# Fitting a minibinder to a DegV domain

The surface this binder covers has two neighbouring parts. One is a loop of the target that carries a hydrophobic patch of valine and leucine side chains. The other is a strand running into the start of a helix, lined with positively charged arginines and lysines. The target is a DegV domain-containing protein from Bacillota, and the binder is an 87-residue minibinder with four helices.

Target sequence: MKTIILTDSCCDLPLQFIEDNSDILDTIEMIFNINGKDYFDDFGKTLSHDEFYKYLRNGIIPSTAQISSYRIMQKFKKHYDKGNSLIYLPLTSGLSGTYNNAVLARNSFLEENPDADITVIDTFSASVGQGILVIHAVEMLRDGISKDDVINWLEENKFKTNHWFAVKDLMYLKKGGRISSTTATVGTLLNVKPIIIVNDKGELRSYTNVRGRKKSLRFIFDKFKEHAVDIENTIVIIGHGNCLEDAYKLEQMIRSEFTPKKIVISELGSTIASHVGPDMIALAFVGNRRENK

Starting binder: SPEDFDVSEYMTPEEIAELQRLTEENLRAADGFGDDFDEMSEAEYEFLVRVIRRSGRRIGSDLAVLEQLRIGLGFDEAEYDYLRRNL

Folding the sequences together gives this model.
């Protein structure tokens, strides 16, 4: 019996990572809509990231949809028919109905297939923070760690997943209803960059405001230093919204003082970018207990 | 707190639009499209001083307005000190 990690495209992992691990990692695509046309968020295979970000920079704000229980059950059946166990790591319930649909799908599937081995874990994480949980799960399985020990590690460490997001402004998050409508926006006044975290309910919270991109990267780096533990054994993901040069700047800051086990740089996919806009920089890692504001 | 900050309590829509224009002018003058220029221009500082004084007369304290703008707009120590000294 083989254990498969299932996640959605909101994990924002590089396509290369997905393809290199396709023997034990499967994905299910979110759907986004531009001008009445639906696309799969499939890591840029159908609509390239270059084309997607052109729409975004031209002022188009796509809509997105949660993953239906029907589509989730099709993935459950696929792996059940192969005799596989599943660990499903969806986008946080704080931002999408996908987790709840996964629970419904699991309960329905077990009614007809009571021997199915399916675990659904609410990640309380998004984007590269969801992605860092997936990387750890995949690496543990490759190291011969048991399914039950992987599940226990995920449950014990999901609130140690630190998310530090610097967005250009809050407009996209407010229009998509993923941050409180009462959170005031400063737009692009004085080049202010809102800093966003994920709280213990898996919701996005405005943490502070930092004036200027250079200072916002410094702020995020300082938070990495504060919250990272055992840095030589830490995996770090730097996510970017079509602003690779800024991701390299943050990588250089980290490497100038530290040697993490691995630094992954990943471009944010179309679902996450529809809600955060272009030019977000994200840092995610498993460290000490994340801040809950 | 940043979540409670509402710039419209301290600036009129016309003032917000003017500050946005001044920000855009400063970024263009910096000639750094891929580089996030962090320094406020003299024009931005002078405009903020005027806004803080006007809003401070209404609210009753220039320093209270400055402190709220510091939190909401993310001023660093040097920027805060410059504004405070010029009130």
């Amino acid at each position: 019996m083989k254990t498969i990690i299932l996640t959605d495209s909101c994990c924002d992992l590089p396509l290369q990572f997905i393809e290199d691990n396709s023997d034990i990692l499967d994905t299910i695509e979110m759907i986004f809509n531009i001008n009445g046309k639906d696309y799969f968020d499939d890591f840029g295979k159908t609509l390239s990231h270059d084309e997607f970000y052109k729409y975004l920079r031209n002022g188009i704000i796509p809509s997105t949809a949660q993953i239906s229980s029907y589509r989730i059950m099709q993935k459950f059946k696929k792996h059940y028919d192969k005799g596989n166990s599943l660990i499903y790591l969806p986008l946080t319930s704080g931002l999408s109905g996908t987790y709840n649909n996964a629970v419904l799908a699991r309960n329905s599937f077990l009614e007809e297939n009571p021997d199915a081995d399916i675990t659904v874990i609410d990640t309380f994480s998004a984007s590269v923070g969801q992605g860092i949980l997936v990387i750890h799960a995949v690496e543990m399985l490759r190291d011969g760690i048991s399914k039950d020990d992987v599940i226990n590690w995920l449950e014990e460490n999901k609130f140690k997943t630190n998310h530090w997001f610097a967005v250009k402004d809050l407009m996209y998050l407010k229009k998509g209803g993923r941050i409180s409508s009462t959170t005031a926006t400063v737009g692009t006044l004085l080049n202010v960059k809102p800093i966003i975290i994920v709280n213990d309910k898996g919701e996005l919270r405005s943490y502070t405001n930092v004036r200027g991109r250079k200072k916002s990267l410094r702020f995020i780096f300082d938070k990495f230093k504060e919250h990272a533990v055992d840095i030589e054994n830490t995996i770090v993901i730097i996510g970017h919204g079509n602003c690779l040069e800024d991701a390299y700047k943050l990588e250089q800051m980290i490497r100038s003082e530290f040697t993490p086990k691995k630094i992954v740089i990943s471009e944010l996919g179309s679902t996450i970018a529809s809600h955060v806009g272009p030019d977000m920089i994200a840092l995610a890692f498993v460290g000490n207990r994340r801040e809950n504001k | 707190s940043p979540e409670d900050f509402d710039v419209s309590e301290y600036m009129t829509p016309e003032e917000i639009a003017e500050l946005q224009r001044l920000t855009e002018e400063n970024l263009r003058a910096a000639d750094g499209f891929g580089d996030d220029f962090d320094e406020m221009s003299e024009a931005e500082y002078e405009f903020l001083v005027r806004v803080i004084r006007r809003s401070g007369r209404r609210i009753g304290s220039d320093l209270a307005v400055l402190e709220q703008l510091r939190i909401g707009l993310g001023f660093d120590e040097a920027e805060y000190d410059y504004l405070r000294r010029n009130l």

The patch comprises V186, L189, L190 and V192, and the basic stretch runs from R211 to K215. Throughout, residues numbered above 87 belong to the target, and the rest to the binder. Every structure and outcome here is a computed prediction, untested by experiment. Each design is built on, and compared with, the best so far, called the incumbent.

## Loops around the hydrophobic patch

The first design, F5V, leaves predicted binding essentially unchanged. F5, in the binder's N-terminal loop, rests against V186, whereas the smaller valine finds no lasting partner. The pose shifts and V7 takes up contact with V186, which may make up for the missing ring. The starting design remains the incumbent.

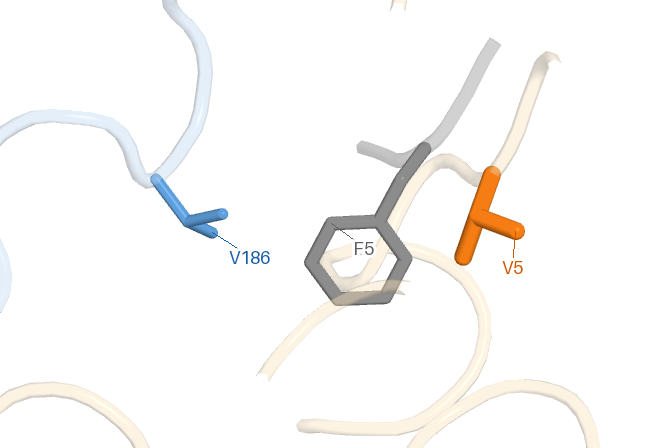
F5V beside target V186, with the old side chain in gray, the new one in orange and target residues in blue. Each close-up shows one of several predicted models, with close polar atoms joined by dashes; the discussion ignores those that don't recur across predictions.

With M40H, computed binding goes down. M40, in the loop before helix 2, lies against both L190 and R211, as a flexible, nonpolar side chain readily can. The more rigid, polar histidine holds neither. The binder moves, losing the hydrogen bonds from T23 to the L190 backbone and from the F37 backbone to N191. The methionine may therefore help set the pose.

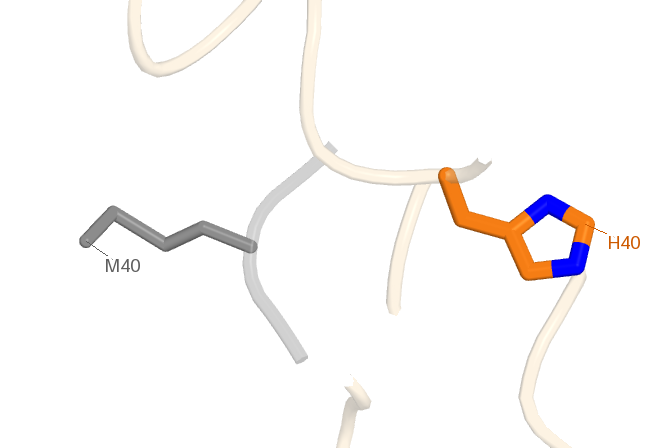
M40H, with the old binder laid onto the new pose and no target residue near enough to draw.

F75M makes no real difference to predicted binding. F75, in the loop after helix 3, sits on L190, while methionine only grazes L190 and R211. Elsewhere, D36 gains a hydrogen bond to the K214 backbone. This position seems to tolerate another large nonpolar residue, but the change is not kept.

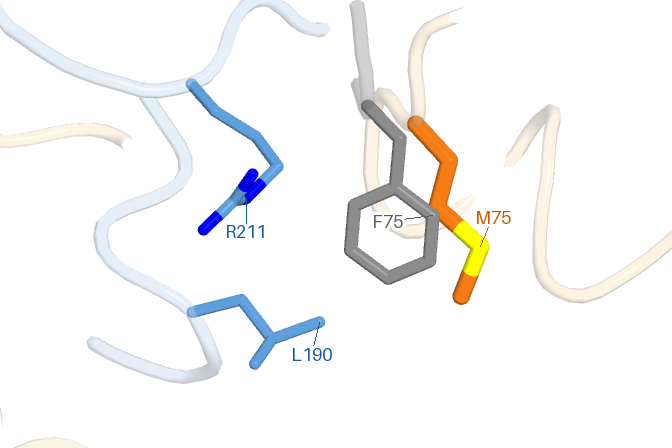
F75M with target L190 and R211.

## The loop facing the basic stretch, and the N-terminus

The pair D38E/M40Q gives a predicted loss. In the incumbent, D38 hydrogen-bonds to R211 through its own backbone and lies against K215, while M40 touches L190 and R211. Neither replacement keeps a steady contact, even though glutamate preserves the negative charge, and the pose shifts. The blame cannot be divided, although M40H has shown that replacing the methionine alone can be costly.

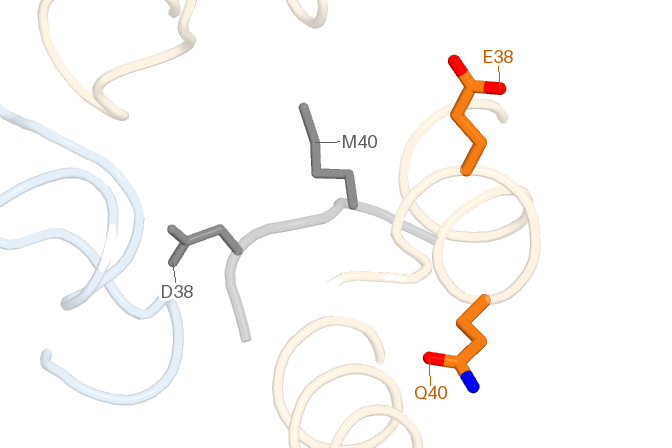
D38E/M40Q, with the old binder laid onto the new pose and no target residue within drawing range.

For F33N, predicted binding is improved. Position 33, in helix 1, has no steady target contact as either residue, so the effect is presumably indirect. Nearby, D38 now hydrogen-bonds to the backbone of R213, K214 and K215, and F75 reaches R211, although the bond from F37 to N191 goes. Asparagine may let the following loop settle differently against the basic stretch. This design becomes the incumbent.

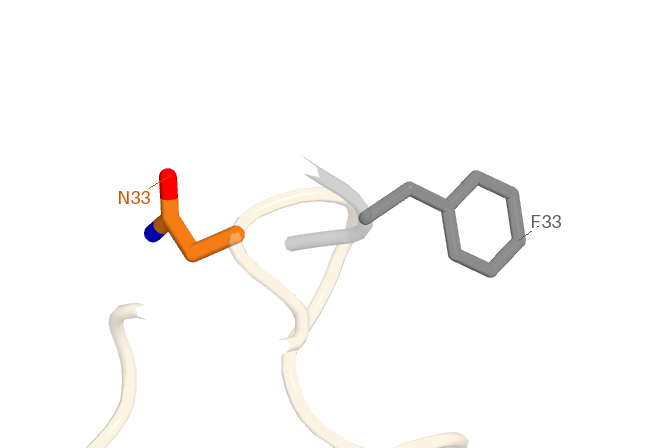
F33N, with the old binder laid onto the new pose and no target residue close enough to show.

Adding S1N leaves computed binding about where it was. Serine and asparagine alike only brush K293 from the tip of the binder, so swapping these small polar residues probably matters little. Serine stays.

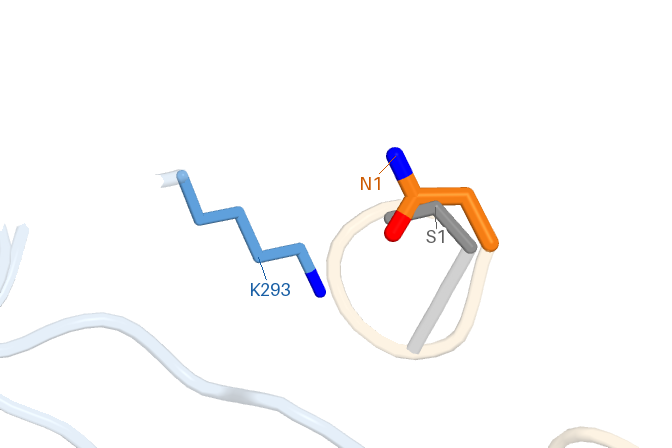
S1N beside target K293.

Computed binding goes down with D38Y. Aspartate is short and negative, well suited to accepting hydrogen bonds from the exposed backbone NH groups at the start of a helix, here R213 to K215. Tyrosine lies against R211 and hydrogen-bonds to it, but gives up that arrangement. Contacts from F5, I16 and L19 to the patch also disappear, so the cost may extend well beyond the loop.

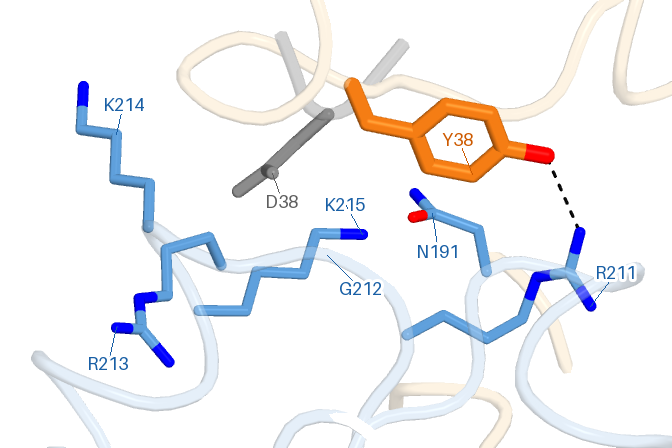
D38Y with target N191 and R211 through K215.

## Helices 1 and 3 on the patch

L73A brings a predicted loss. From helix 3, L73 nestles among V186, L190 and V192, whereas alanine only skims L189, V192 and R211. F5, I16 and L19 lose contacts with the patch as well. A methyl group is probably too small to cover this nonpolar surface and steady its neighbours.

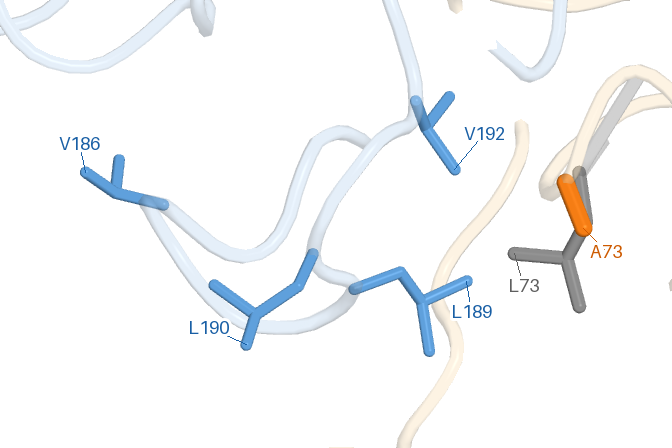
L73A among target V186, L189, L190 and V192.

When I16Y/D38Y is tried, predicted binding is reduced. In helix 1, I16 touches L189, and the tyrosine replacing it touches L190 instead. Y38 again trades the bonds to the start of the target helix for contact with R211. Since D38Y gives a predicted loss by itself, we learn only that I16Y does not rescue it.

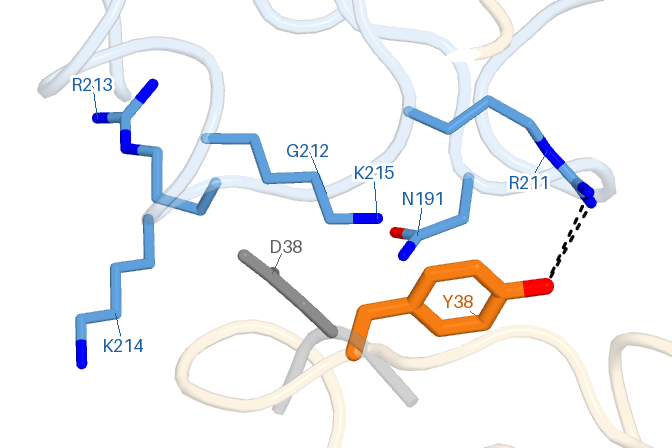
The D38Y change of this pair, with target N191 and R211 through K215.

The result of L19N is a predicted loss. Both leucine and asparagine reach from helix 1 to L189 and L190, but the neighbouring I16 loses its contact with L189. A polar amide pressed against leucines gives up water without finding hydrogen-bond partners, which likely makes the same contacts worth less.

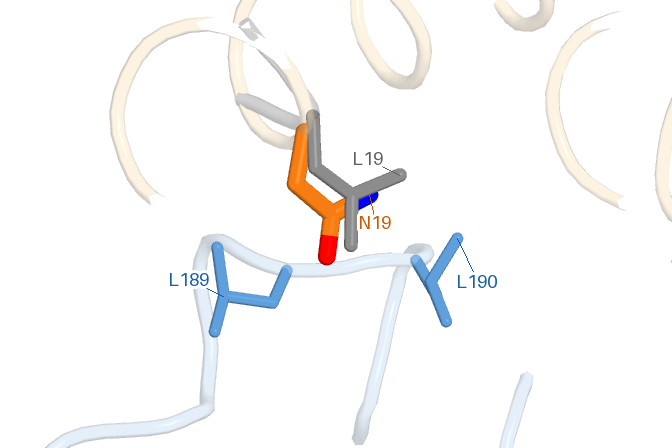
L19N against target L189 and L190.

With L73F, computed binding goes up. Phenylalanine keeps the leucine's contacts with V186, L190 and V192 and extends to L189. D38 loses its bonds to the R213 and K214 backbone, while the backbones of D35 and F37 bond to R213 and N191, respectively. Read alongside L73A, this suggests that fuller nonpolar coverage of the patch pays. The new incumbent carries F33N/L73F.

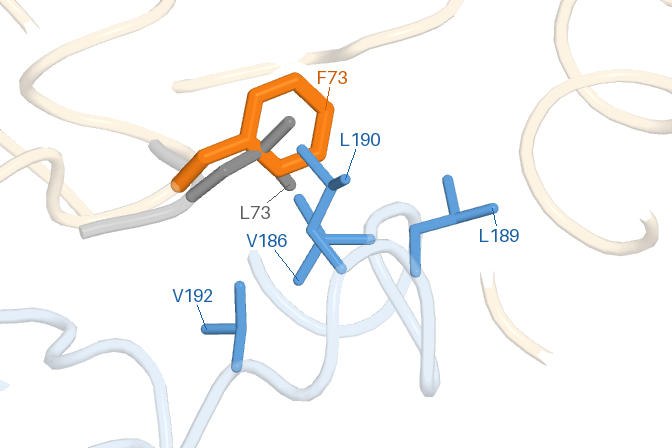
L73F among target V186, L189, L190 and V192.

## Polar and nonpolar positions along the helices

E44W causes a large predicted loss. E44, in helix 2, lies against L190, while tryptophan lies against R211 instead. Helix 1 loses the L19 contact with L189 and the hydrogen bonds from Q20 to T188 and from T23 to the L190 backbone. The bulky ring may unseat that helix, and the change also removes a negative charge near the basic stretch.

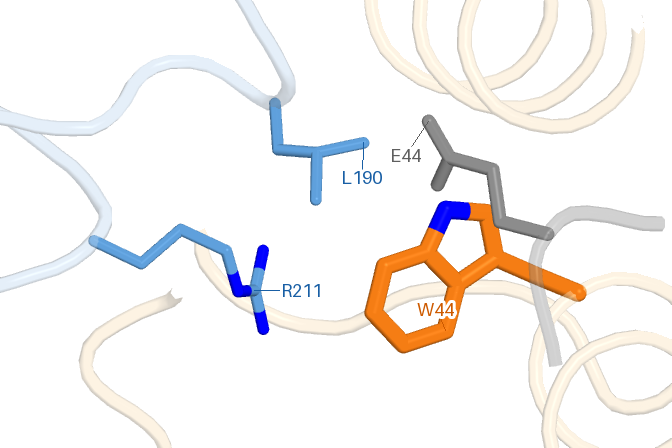
E44W with target L190 and R211.

The design D62E/Q68K yields a predicted gain. Both positions are in helix 3, and neither contacts the target steadily before or after. D38 recovers its bonds to the R213 and K214 backbone, while D35 loses its backbone bond to R213 and a salt bridge with K193. These exchanges do not clearly explain the result, and neither change can be credited alone. Both join the incumbent.

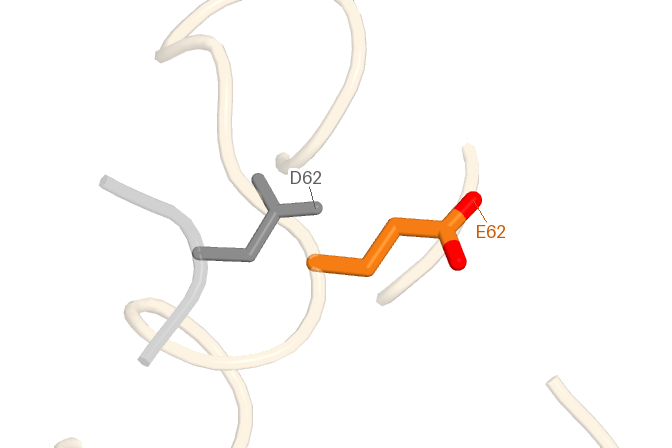
The D62E change of this pair, with no target residue near enough to draw.

For T23E/L27R, both in helix 1, computed binding falls sharply. Glutamate keeps the threonine's contact with L190 and its hydrogen bond to that residue's backbone, and also touches L189, but it brings a charge onto the patch. Arginine abandons the contact that L27 makes with N191. The Q20 bond to T188 goes too. Either change, or both, could be responsible.

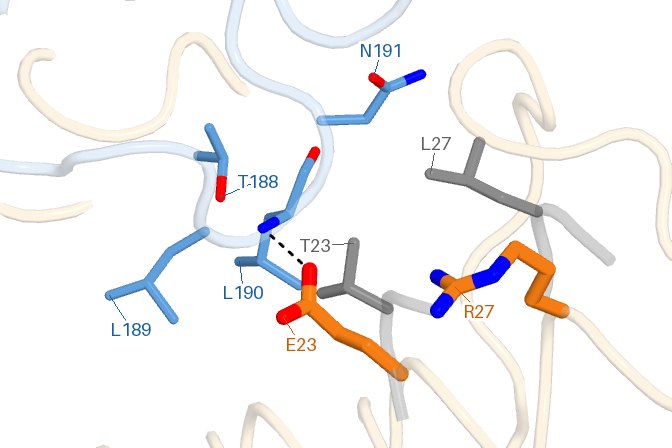
T23E/L27R with target T188, L189, L190 and N191.

Predicted binding is reduced by Q20E/K68A. Q20 rests on L189 and hydrogen-bonds to T188, and glutamate keeps only the L189 contact, perhaps because it lacks the amide's hydrogen-bond donor. Position 68 has no steady target contact as lysine or alanine. The missing bond is a plausible cause, but removing the lysine introduced earlier could also matter.

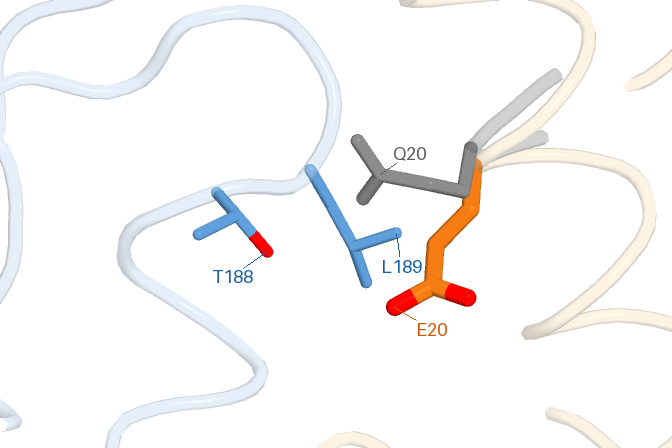
The Q20E change of this pair, with target T188 and L189.

F73R produces a large predicted loss. F73 spans V186, L189, L190 and V192, but with arginine the binder cannot be placed with confidence, so there are no reliable new contacts to read. A positive charge on a hydrophobic patch, close to R211, is a likely mismatch. Size alone does not appear to be enough here.

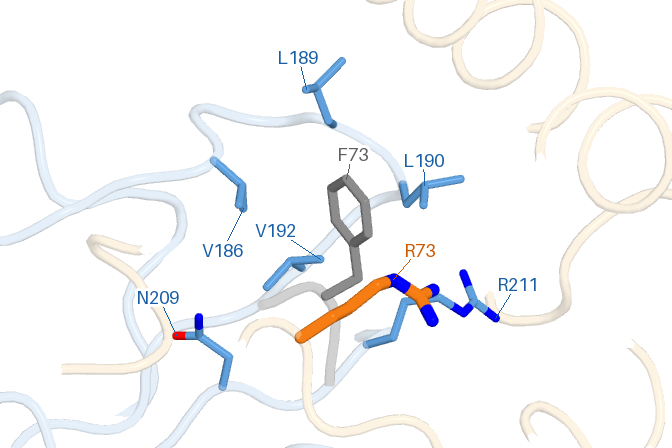
F73R laid onto the incumbent's pose, with target V186, L189, L190, V192, N209 and R211.

## The whole interface

The best design overall carries F33N/D62E/Q68K/L73F. Its predicted binding is far better than that of the start, and its interface is modelled with confidence. Among the changed residues, only F73 steadily touches the target.

Final binder: SPEDFDVSEYMTPEEIAELQRLTEENLRAADGNGDDFDEMSEAEYEFLVRVIRRSGRRIGSELAVLEKLRIGFGFDEAEYDYLRRNL

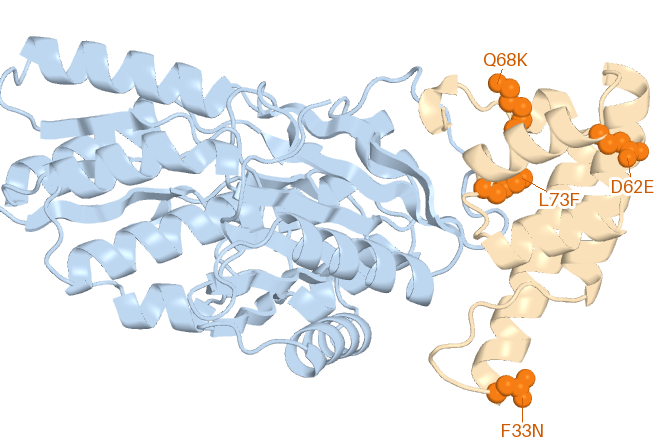
The final complex, with the target in pale blue, the binder in pale orange and side chains that differ from the start as orange spheres.

On the hydrophobic patch, the predictions favor a large nonpolar residue at binder position 73, with phenylalanine ahead of leucine, and alanine and especially arginine behind. They prefer leucine to asparagine at 19, against L189 and L190. Q20 and T23 add hydrogen bonds to T188 and the L190 backbone, and L27 touches N191. These are worth keeping, although they are changed only in pairs.

At the basic stretch, the predictions favor aspartate at 38, facing the start of the target helix, with M40 and E44 retained nearby. D76 forms a salt bridge with K215 and E79 with both R211 and K215, while the backbones of G72 and G74 bond to N209 and R211, though none of these binder residues is varied. Positions 1, 5 and 75 tolerate the substitutions tried, and changes away from the contact surface can still help.

The predictions argue against shrinking the core nonpolar side chains or making them polar or charged, against replacing M40 with a polar residue, and against bulky aromatics at 38 and 44.